# Minibinder mutations against a Caenorhabditis oxidoreductase domain protein

The target was the NADH-rubredoxin oxidoreductase C-terminal domain-containing protein from Caenorhabditis, possibly just one domain of it.

Target sequence: MLSHAEQVVLLGDYKPERQEKGSWRIVERIVDDEQYVRCVVVEHKVVGAMLIGETDLEETMENLILNKTNIAHVEEVFLDPDVDIDDYFD

Starting binder: PNIDIKVKGNKLIIYLNLPSDSDKYIRSIVKQVIKIIKKAKNYIIEIKLPKGSKAGKKFMFRFINEYPGKKLKIKIPFVKPYKNQ

This is the structural model for those sequences.
Amino acid sequence: MLSHAEQVVLLGDYKPERQEKGSWRIVERIVDDEQYVRCVVVEHKVVGAMLIGETDLEETMENLILNKTNIAHVEEVFLDPDVDIDDYFD
Amino acid sequence: PNIDIKVKGNKLIIYLNLPSDSDKYIRSIVKQVIKIIKKAKNYIIEIKLPKGSKAGKKFMFRFINEYPGKKLKIKIPFVKPYKNQ
Repeated sequence: MLSHAEQVVLLGDYKPERQEKGSWRIVERIVDDEQYVRCVVVEHKVVGAMLIGETDLEETMENLILNKTNIAHVEEVFLDPDVDIDDYFD
Repeated sequence: PNIDIKVKGNKLIIYLNLPSDSDKYIRSIVKQVIKIIKKAKNYIIEIKLPKGSKAGKKFMFRFINEYPGKKLKIKIPFVKPYKNQ
């Protein structure tokens, strides 16, 4: 799938196993051969993310982590490839 | 040298020349890079890996698994080697 990835970006606490058991969720975005994004979410906030391939979400994920943005209202959908993530965040 | 480090502003850039893809060698280089990153407070970290390299991919996967994830941002681009001659 990502056999020709050109970049990896690691943001914050991108490993769920570093969190307390039962305290974390994973939300993923997968676009075949182009992009993989995995976010670690704790208490409705992104604490870390891993981006492989296309990294167009780098700044958005970085800002969510820095600002400790509560994403409860969009947690299930904000990484959907058909969604403009900037529509949810100021 | 297999590891070359340059500082540009708030960015610490680590260039890796990986002449071996053995597990022992890659494990050693991953440990060395993690040690460097832990000492590099307040820097954006960039680790440049050789494009099209089995060793580069092995480094990337092992590093992702072994690095504790304490820095806000680490970028790991795969780049063409520079011509030196």

All structures and outcomes here are computational predictions, and nothing was measured.

## N42→D/Y67→S/I74→V/F78→L

In the starting binder, Y67 and F78 rested against target Y14 and E6, I74 paired backbones with target L10, and N42 had no lasting contact. Following these mutations, predicted binding was badly impaired. The variant could not be placed reliably, and no single mutation could be blamed.

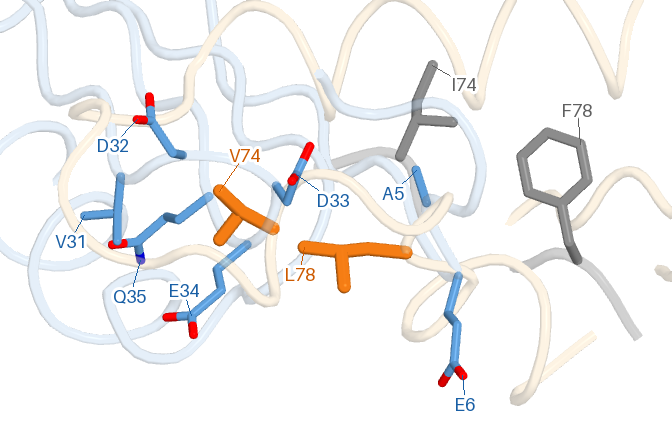
F78→L and I74→V overlaid on the parent's pose near target A5, E6 and V31–Q35, with old side chains gray, new ones orange and target residues blue. Throughout, dashed lines are the polar contacts of just the one model drawn; some don't hold up in repeat predictions, and the text doesn't count them.

## E66→D/L72→N/I74→L/K75→Y

E66 grazed target K15, L72 and I74 paired backbones with target G12 and L10, and K75 formed a salt bridge with target E58. With these mutations, the modelled hold loosened drastically, leaving no trustworthy pose. Losing the charge pair may have contributed.

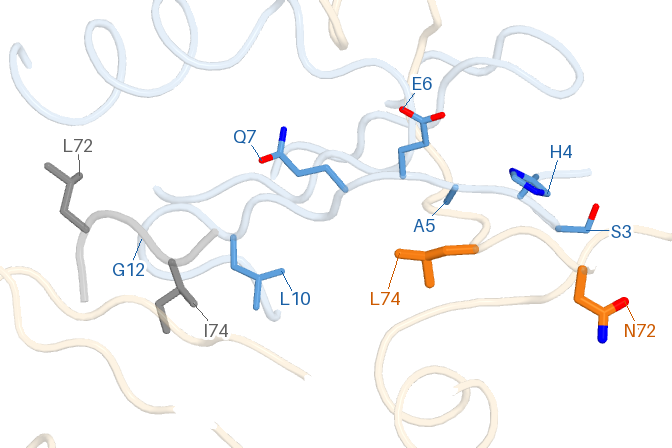
L72→N and I74→L overlaid on the parent's pose, with target S3–Q7, L10 and G12.

## I44→R/K57→R/P77→R/F78→L

K57 hydrogen-bonded to the target's S3 backbone, P77 skimmed target E6 and Q7, F78 lay against E6, and I44 had no steady partner. When these mutations were introduced, the predicted complex was tighter, and this variant became the parent.

R57 reached the backbone of target L2, S3 and A5, R77 hydrogen-bonded to target Q7, and L78 kept the E6 contacts. Arginine's broad head can serve several carbonyls at once, which plausibly helped, though the mutations shared the credit.

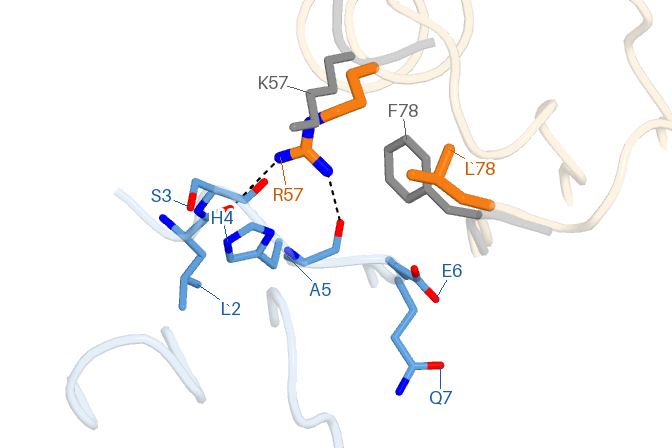
K57→R and F78→L beside target L2–Q7.

## R57→K/Y67→L/L72→K/K73→Y

R57 gripped the target's N-terminal backbone, Y67 lay against target Y14, L72 met target E62, I65 and L66, and K73 bridged to target E58 and E62. Following these mutations, computed binding fell sharply.

K57 only brushed target S3, and K72 lost the helix contacts and its backbone bond to target G12. L67 still touched target Y14, and Y73 hydrogen-bonded to E58. Several weakened anchors probably added up.

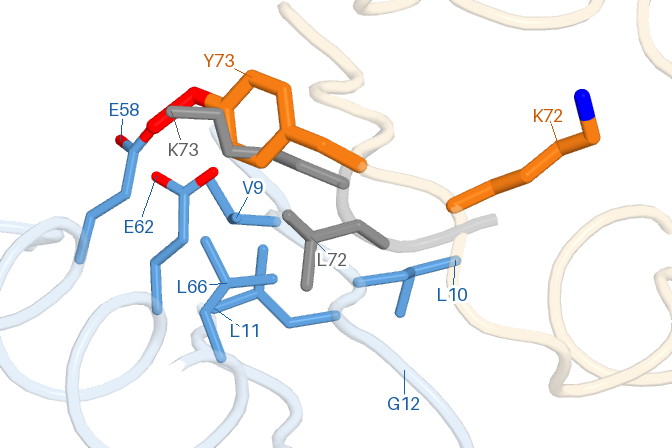
K73→Y and L72→K with target V9–G12, E58, E62 and L66.

## R57→Q/M60→R/K73→F/I74→R

Besides R57 and K73, this variant replaced M60, which leaned on target V8, and I74, the backbone partner of target L10. With these mutations, the predicted hold was far looser, and no convincing complex emerged. Arginines beside those hydrophobic target residues were one possible cause.

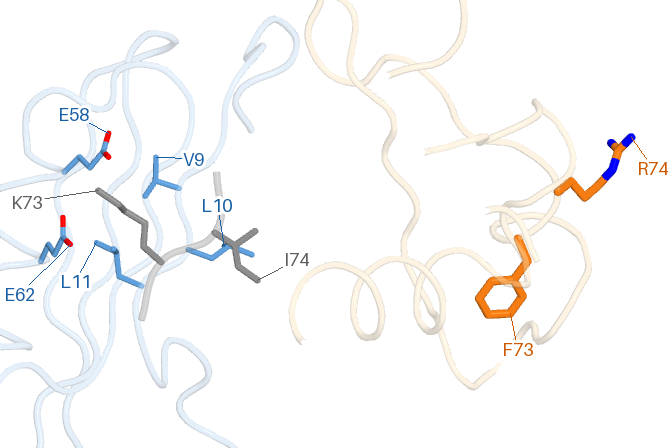
K73→F and I74→R overlaid on the parent's pose, with target V9–L11, E58 and E62.

## I76→L

I76 met target V8 through both backbone and side chain. When leucine was introduced, the modelled complex was about as tight as before, so the parent stayed. L76 added contact with target L10, while binder R77 lost its bond to target Q7. Either aliphatic shape seemed to fit.

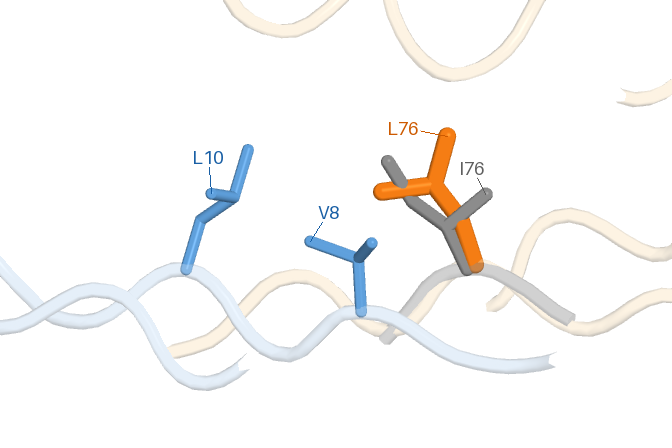
I76→L beside target V8 and L10.

## I64→V

I64, on the binder's second helix, covered target V8 and L10. Following the mutation, predicted binding was essentially unchanged, and I64 was retained. Valine gave up V8 but kept L10 and a backbone bond to target Y14, suggesting that the extra carbon mattered little.

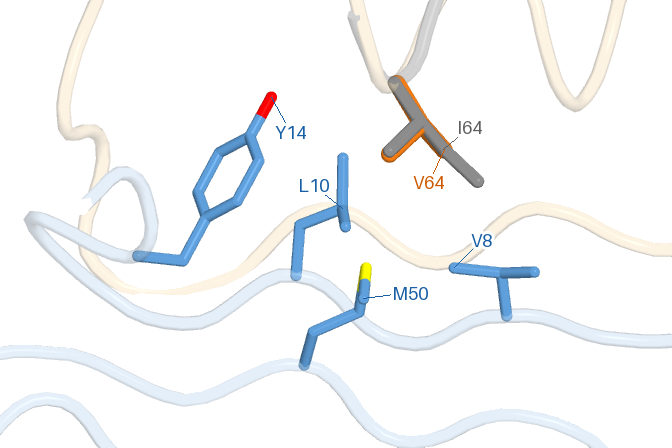
I64→V with target V8, L10, Y14 and M50.

## R77→P

R77, in the binder's fourth strand, hydrogen-bonded to target Q7. With proline restored, the computed hold loosened greatly. P77 hardly reached the target, binder K51 lost its salt bridge to target E6, and binder R57 released target L2 and S3.

The Q7 bond had vanished harmlessly in other variants, so the likelier cause was proline constraining the strand and shifting nearby contacts.

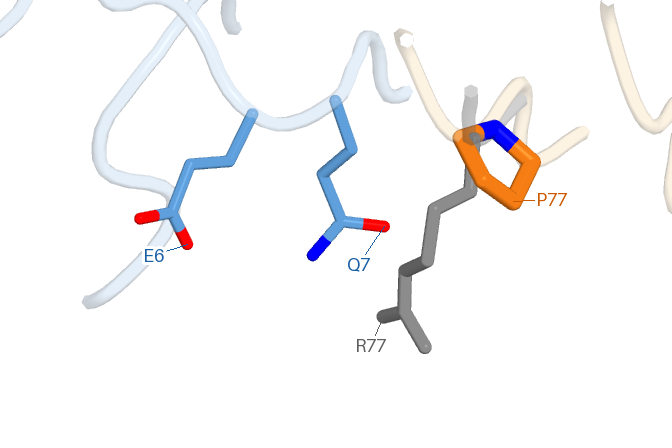
R77→P beside target E6 and Q7.

## K51→N/R57→W/L72→V/K73→M

K51 formed a salt bridge with target E6, R57 bonded to the target's N-terminal backbone, and L72 and K73 reached target E62 and its neighbors. When these mutations were introduced, the predicted complex was much weaker.

N51 and W57 made no lasting contacts, V72 lost target I65, and M73 kept the packing without the salt bridges. The combined loss of polar anchors was a plausible cause.

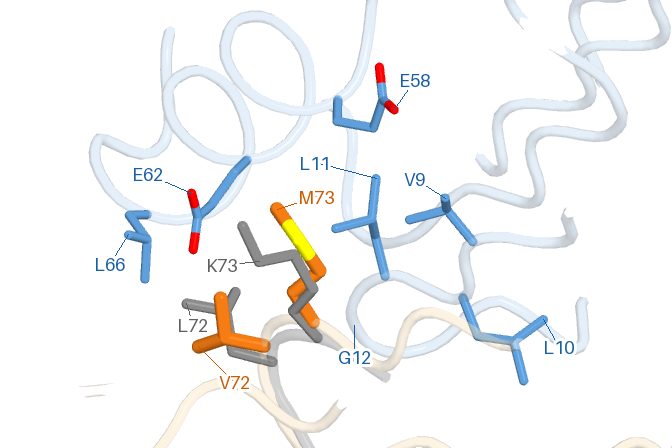
K73→M and L72→V with target V9–G12, E58, E62 and L66.

## L72→K

L72 sat in a binder loop against target E62, I65 and L66. Following this mutation alone, modelled binding was about the same, and the parent was kept. K72 lost those contacts but preserved the backbone bond to target G12, which apparently mattered more than the side chain.

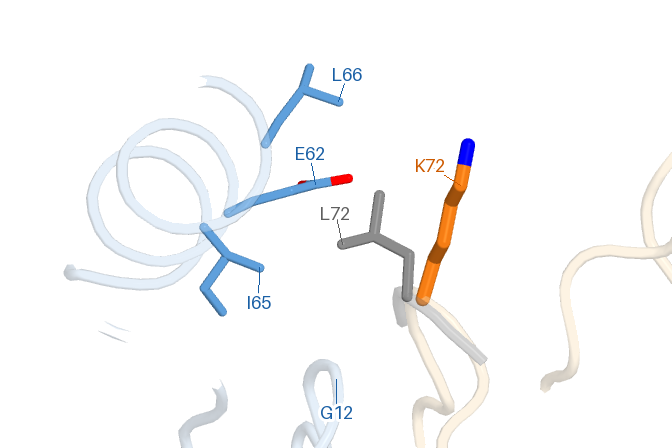
L72→K with target G12, E62, I65 and L66.

## R57→H/P68→H/L72→A/I76→T

R57 and L72 had the contacts just described, P68 brushed target R18, and I76 rested on target V8. With these mutations, the predicted hold loosened severely, and the binder's position became uncertain. Losing arginine's reach while putting a polar threonine beside V8 may have been too much.

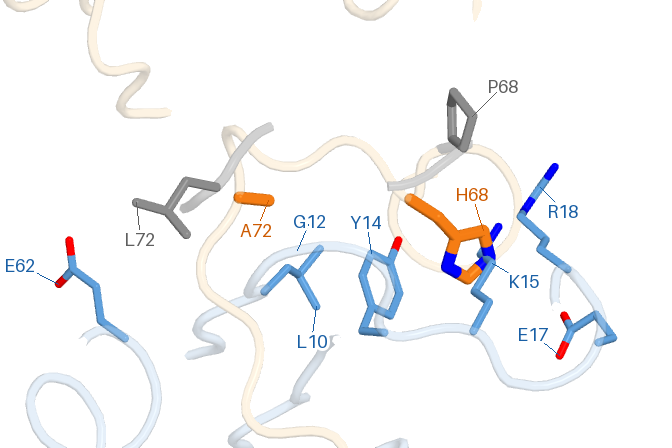
L72→A and P68→H overlaid on the parent's pose, with target L10, G12, Y14, K15, E17, R18 and E62.

## K51→Q/P68→A/I76→V/R77→Y

K51, I76 and R77 engaged target E6, V8 and Q7 respectively, while P68 only skimmed target R18. When these mutations were introduced, the computed complex was far weaker and lacked a dependable pose. Removing positive charge near E6 might have contributed, but that was not isolated.

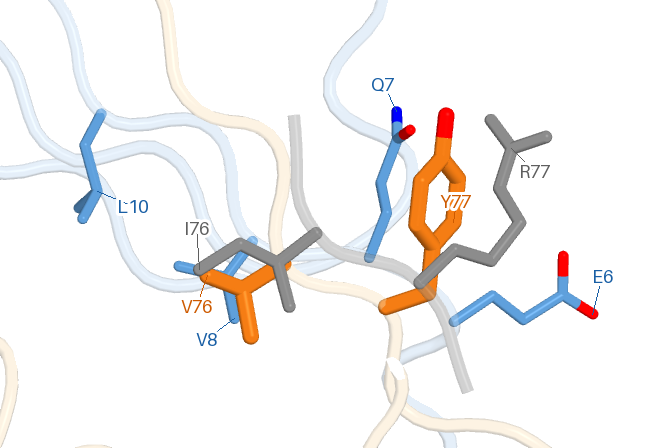
I76→V and R77→Y with target E6–V8 and L10.

## K73→Y

K73 lay across target V9 and L11 and formed salt bridges with target E58 and E62. Following the mutation, predicted binding improved, and this variant became the parent.

Y73 gave up E62 but kept V9 and L11 and hydrogen-bonded to E58. Its ring probably covered the hydrophobic pair better, while its hydroxyl suited the acid. Elsewhere, binder K70 gained contact with target D13. The earlier failure containing Y73 therefore probably arose from the accompanying mutations.

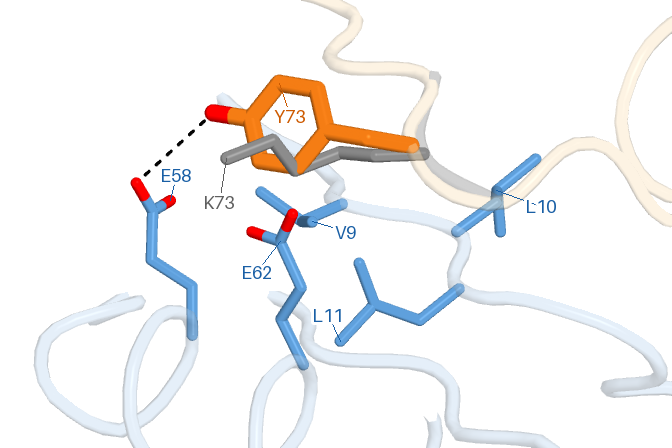
K73→Y with target V9–L11, E58 and E62.

## Y67→E

Y67 rested against target Y14, and its backbone bonded to target K15 and R18. With glutamate there, the modelled hold loosened dramatically, and no reliable pose remained. Despite the basic residues nearby, an acid apparently could not replace the ring.

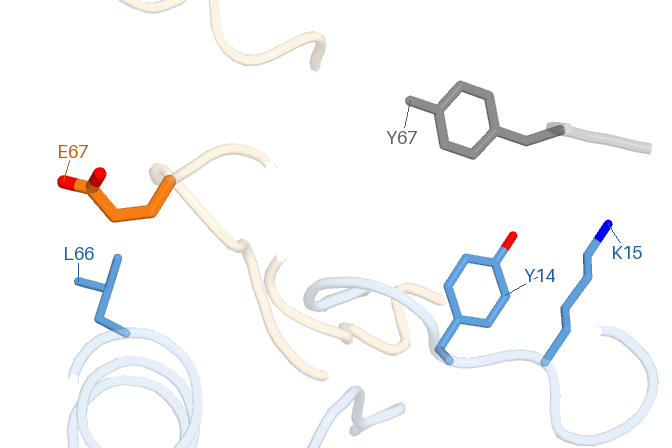
Y67→E overlaid on the parent's pose, with target Y14, K15 and L66.

## Y67→S

This mutation replaced the same ring beside target Y14 with a small, neutral side chain. When it was introduced, the predicted complex was much weaker, again with no credible placement. That pointed to lost ring packing, more than added charge, as the shared problem. It may also explain the first variant, which included S67.

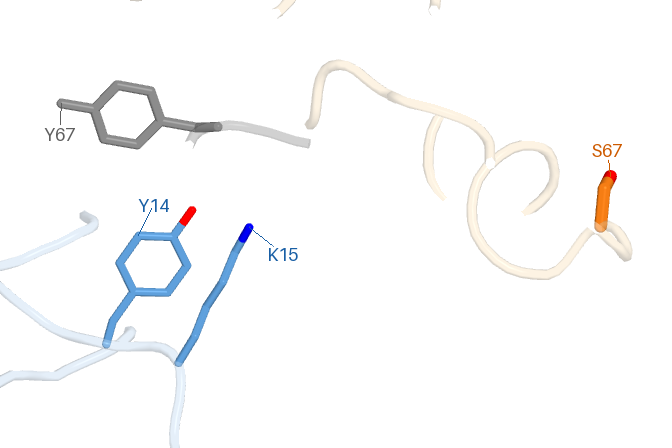
Y67→S overlaid on the parent's pose, with target Y14 and K15.

## K70→N

K70 lay along target G12 and D13. Following the mutation, computed binding was roughly unchanged, so K70 stayed. N70 made only glancing contact, and nearby backbone bonds shifted from target R18 toward Y14 and K15. The loop seemed able to compensate.

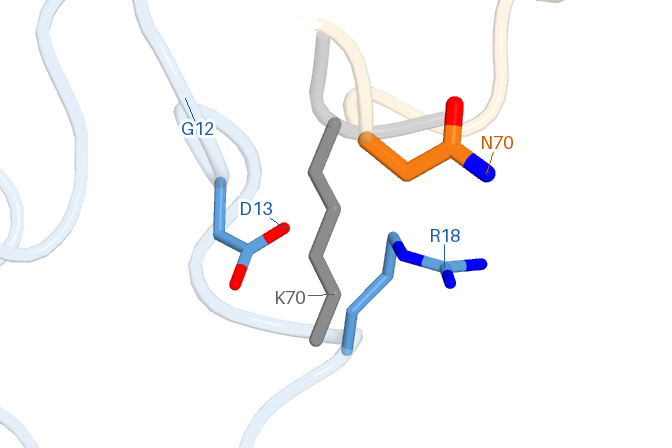
K70→N with target G12, D13 and R18.

## I5→L

I5, in the binder's first strand, had no persistent target contact. With leucine there, the predicted hold was about the same, and the parent stood. L5 also stayed clear of the target, as might be expected for a conservative swap outside the interface.

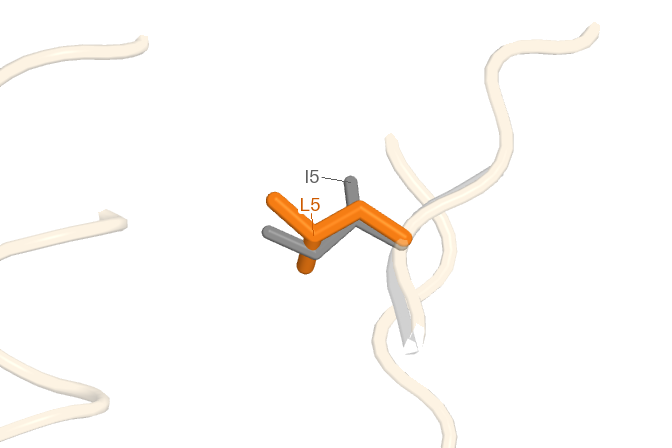
I5→L, with no target residue close enough to draw.

## I76→L in the Y73 parent

Here I76 met target V8 only through backbone pairing. When leucine was introduced, the modelled complex was no different overall, and it was not carried forward. L76 added side-chain contact with target V8 and L10, but the extra packing apparently bought little.

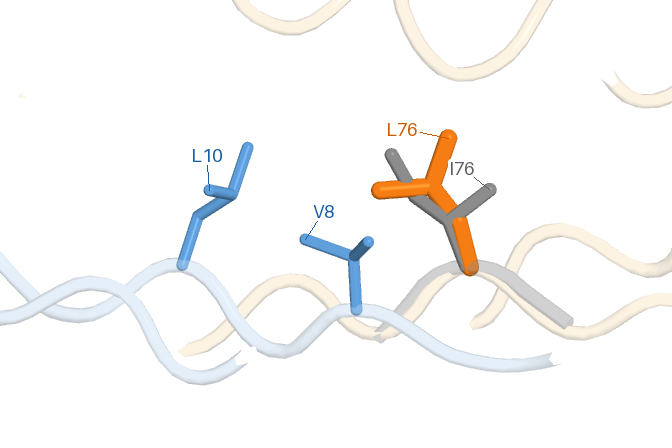
I76→L next to target V8 and L10.

## What this target wants

The best design carried I44→R/K57→R/K73→Y/P77→R/F78→L, with a confidently modelled interface and better predicted binding than the start.

Final binder: PNIDIKVKGNKLIIYLNLPSDSDKYIRSIVKQVIKIIKKAKNYRIEIKLPKGSKAGRKFMFRFINEYPGKKLYIKIRLVKPYKNQ

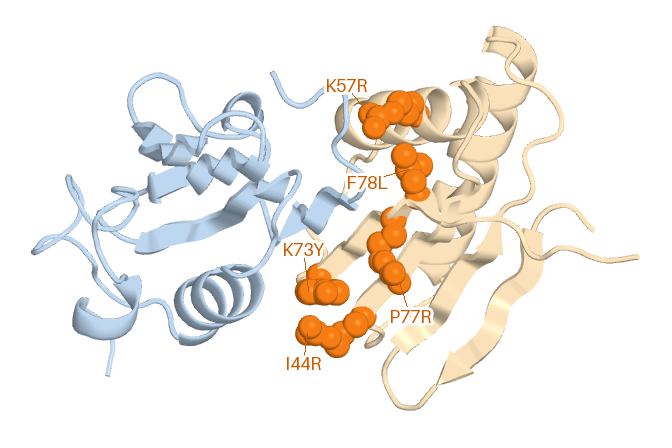
The final complex, with the target pale blue, the binder pale orange and side chains that differ from the start as orange spheres.

The predictions favored backbone pairing of binder residues 71–78 along target E6–G12, with hydrophobic M60, F63 and I64 covering target V8 and L10. The clearest side-chain preferences were tyrosine at binder 73, spanning target V9, L11 and E58, and tyrosine at 67, against target Y14.

The favored design also placed R57 by the target's N-terminal backbone and paired binder K51, K75 and R44 with target E6, E58 and E62 respectively, although none of these was tested alone. Binder positions 5, 64, 70, 72 and 76 tolerated the single mutations tried. The predictions argued against proline at 77, glutamate or serine at 67, and replacing several polar anchors at once.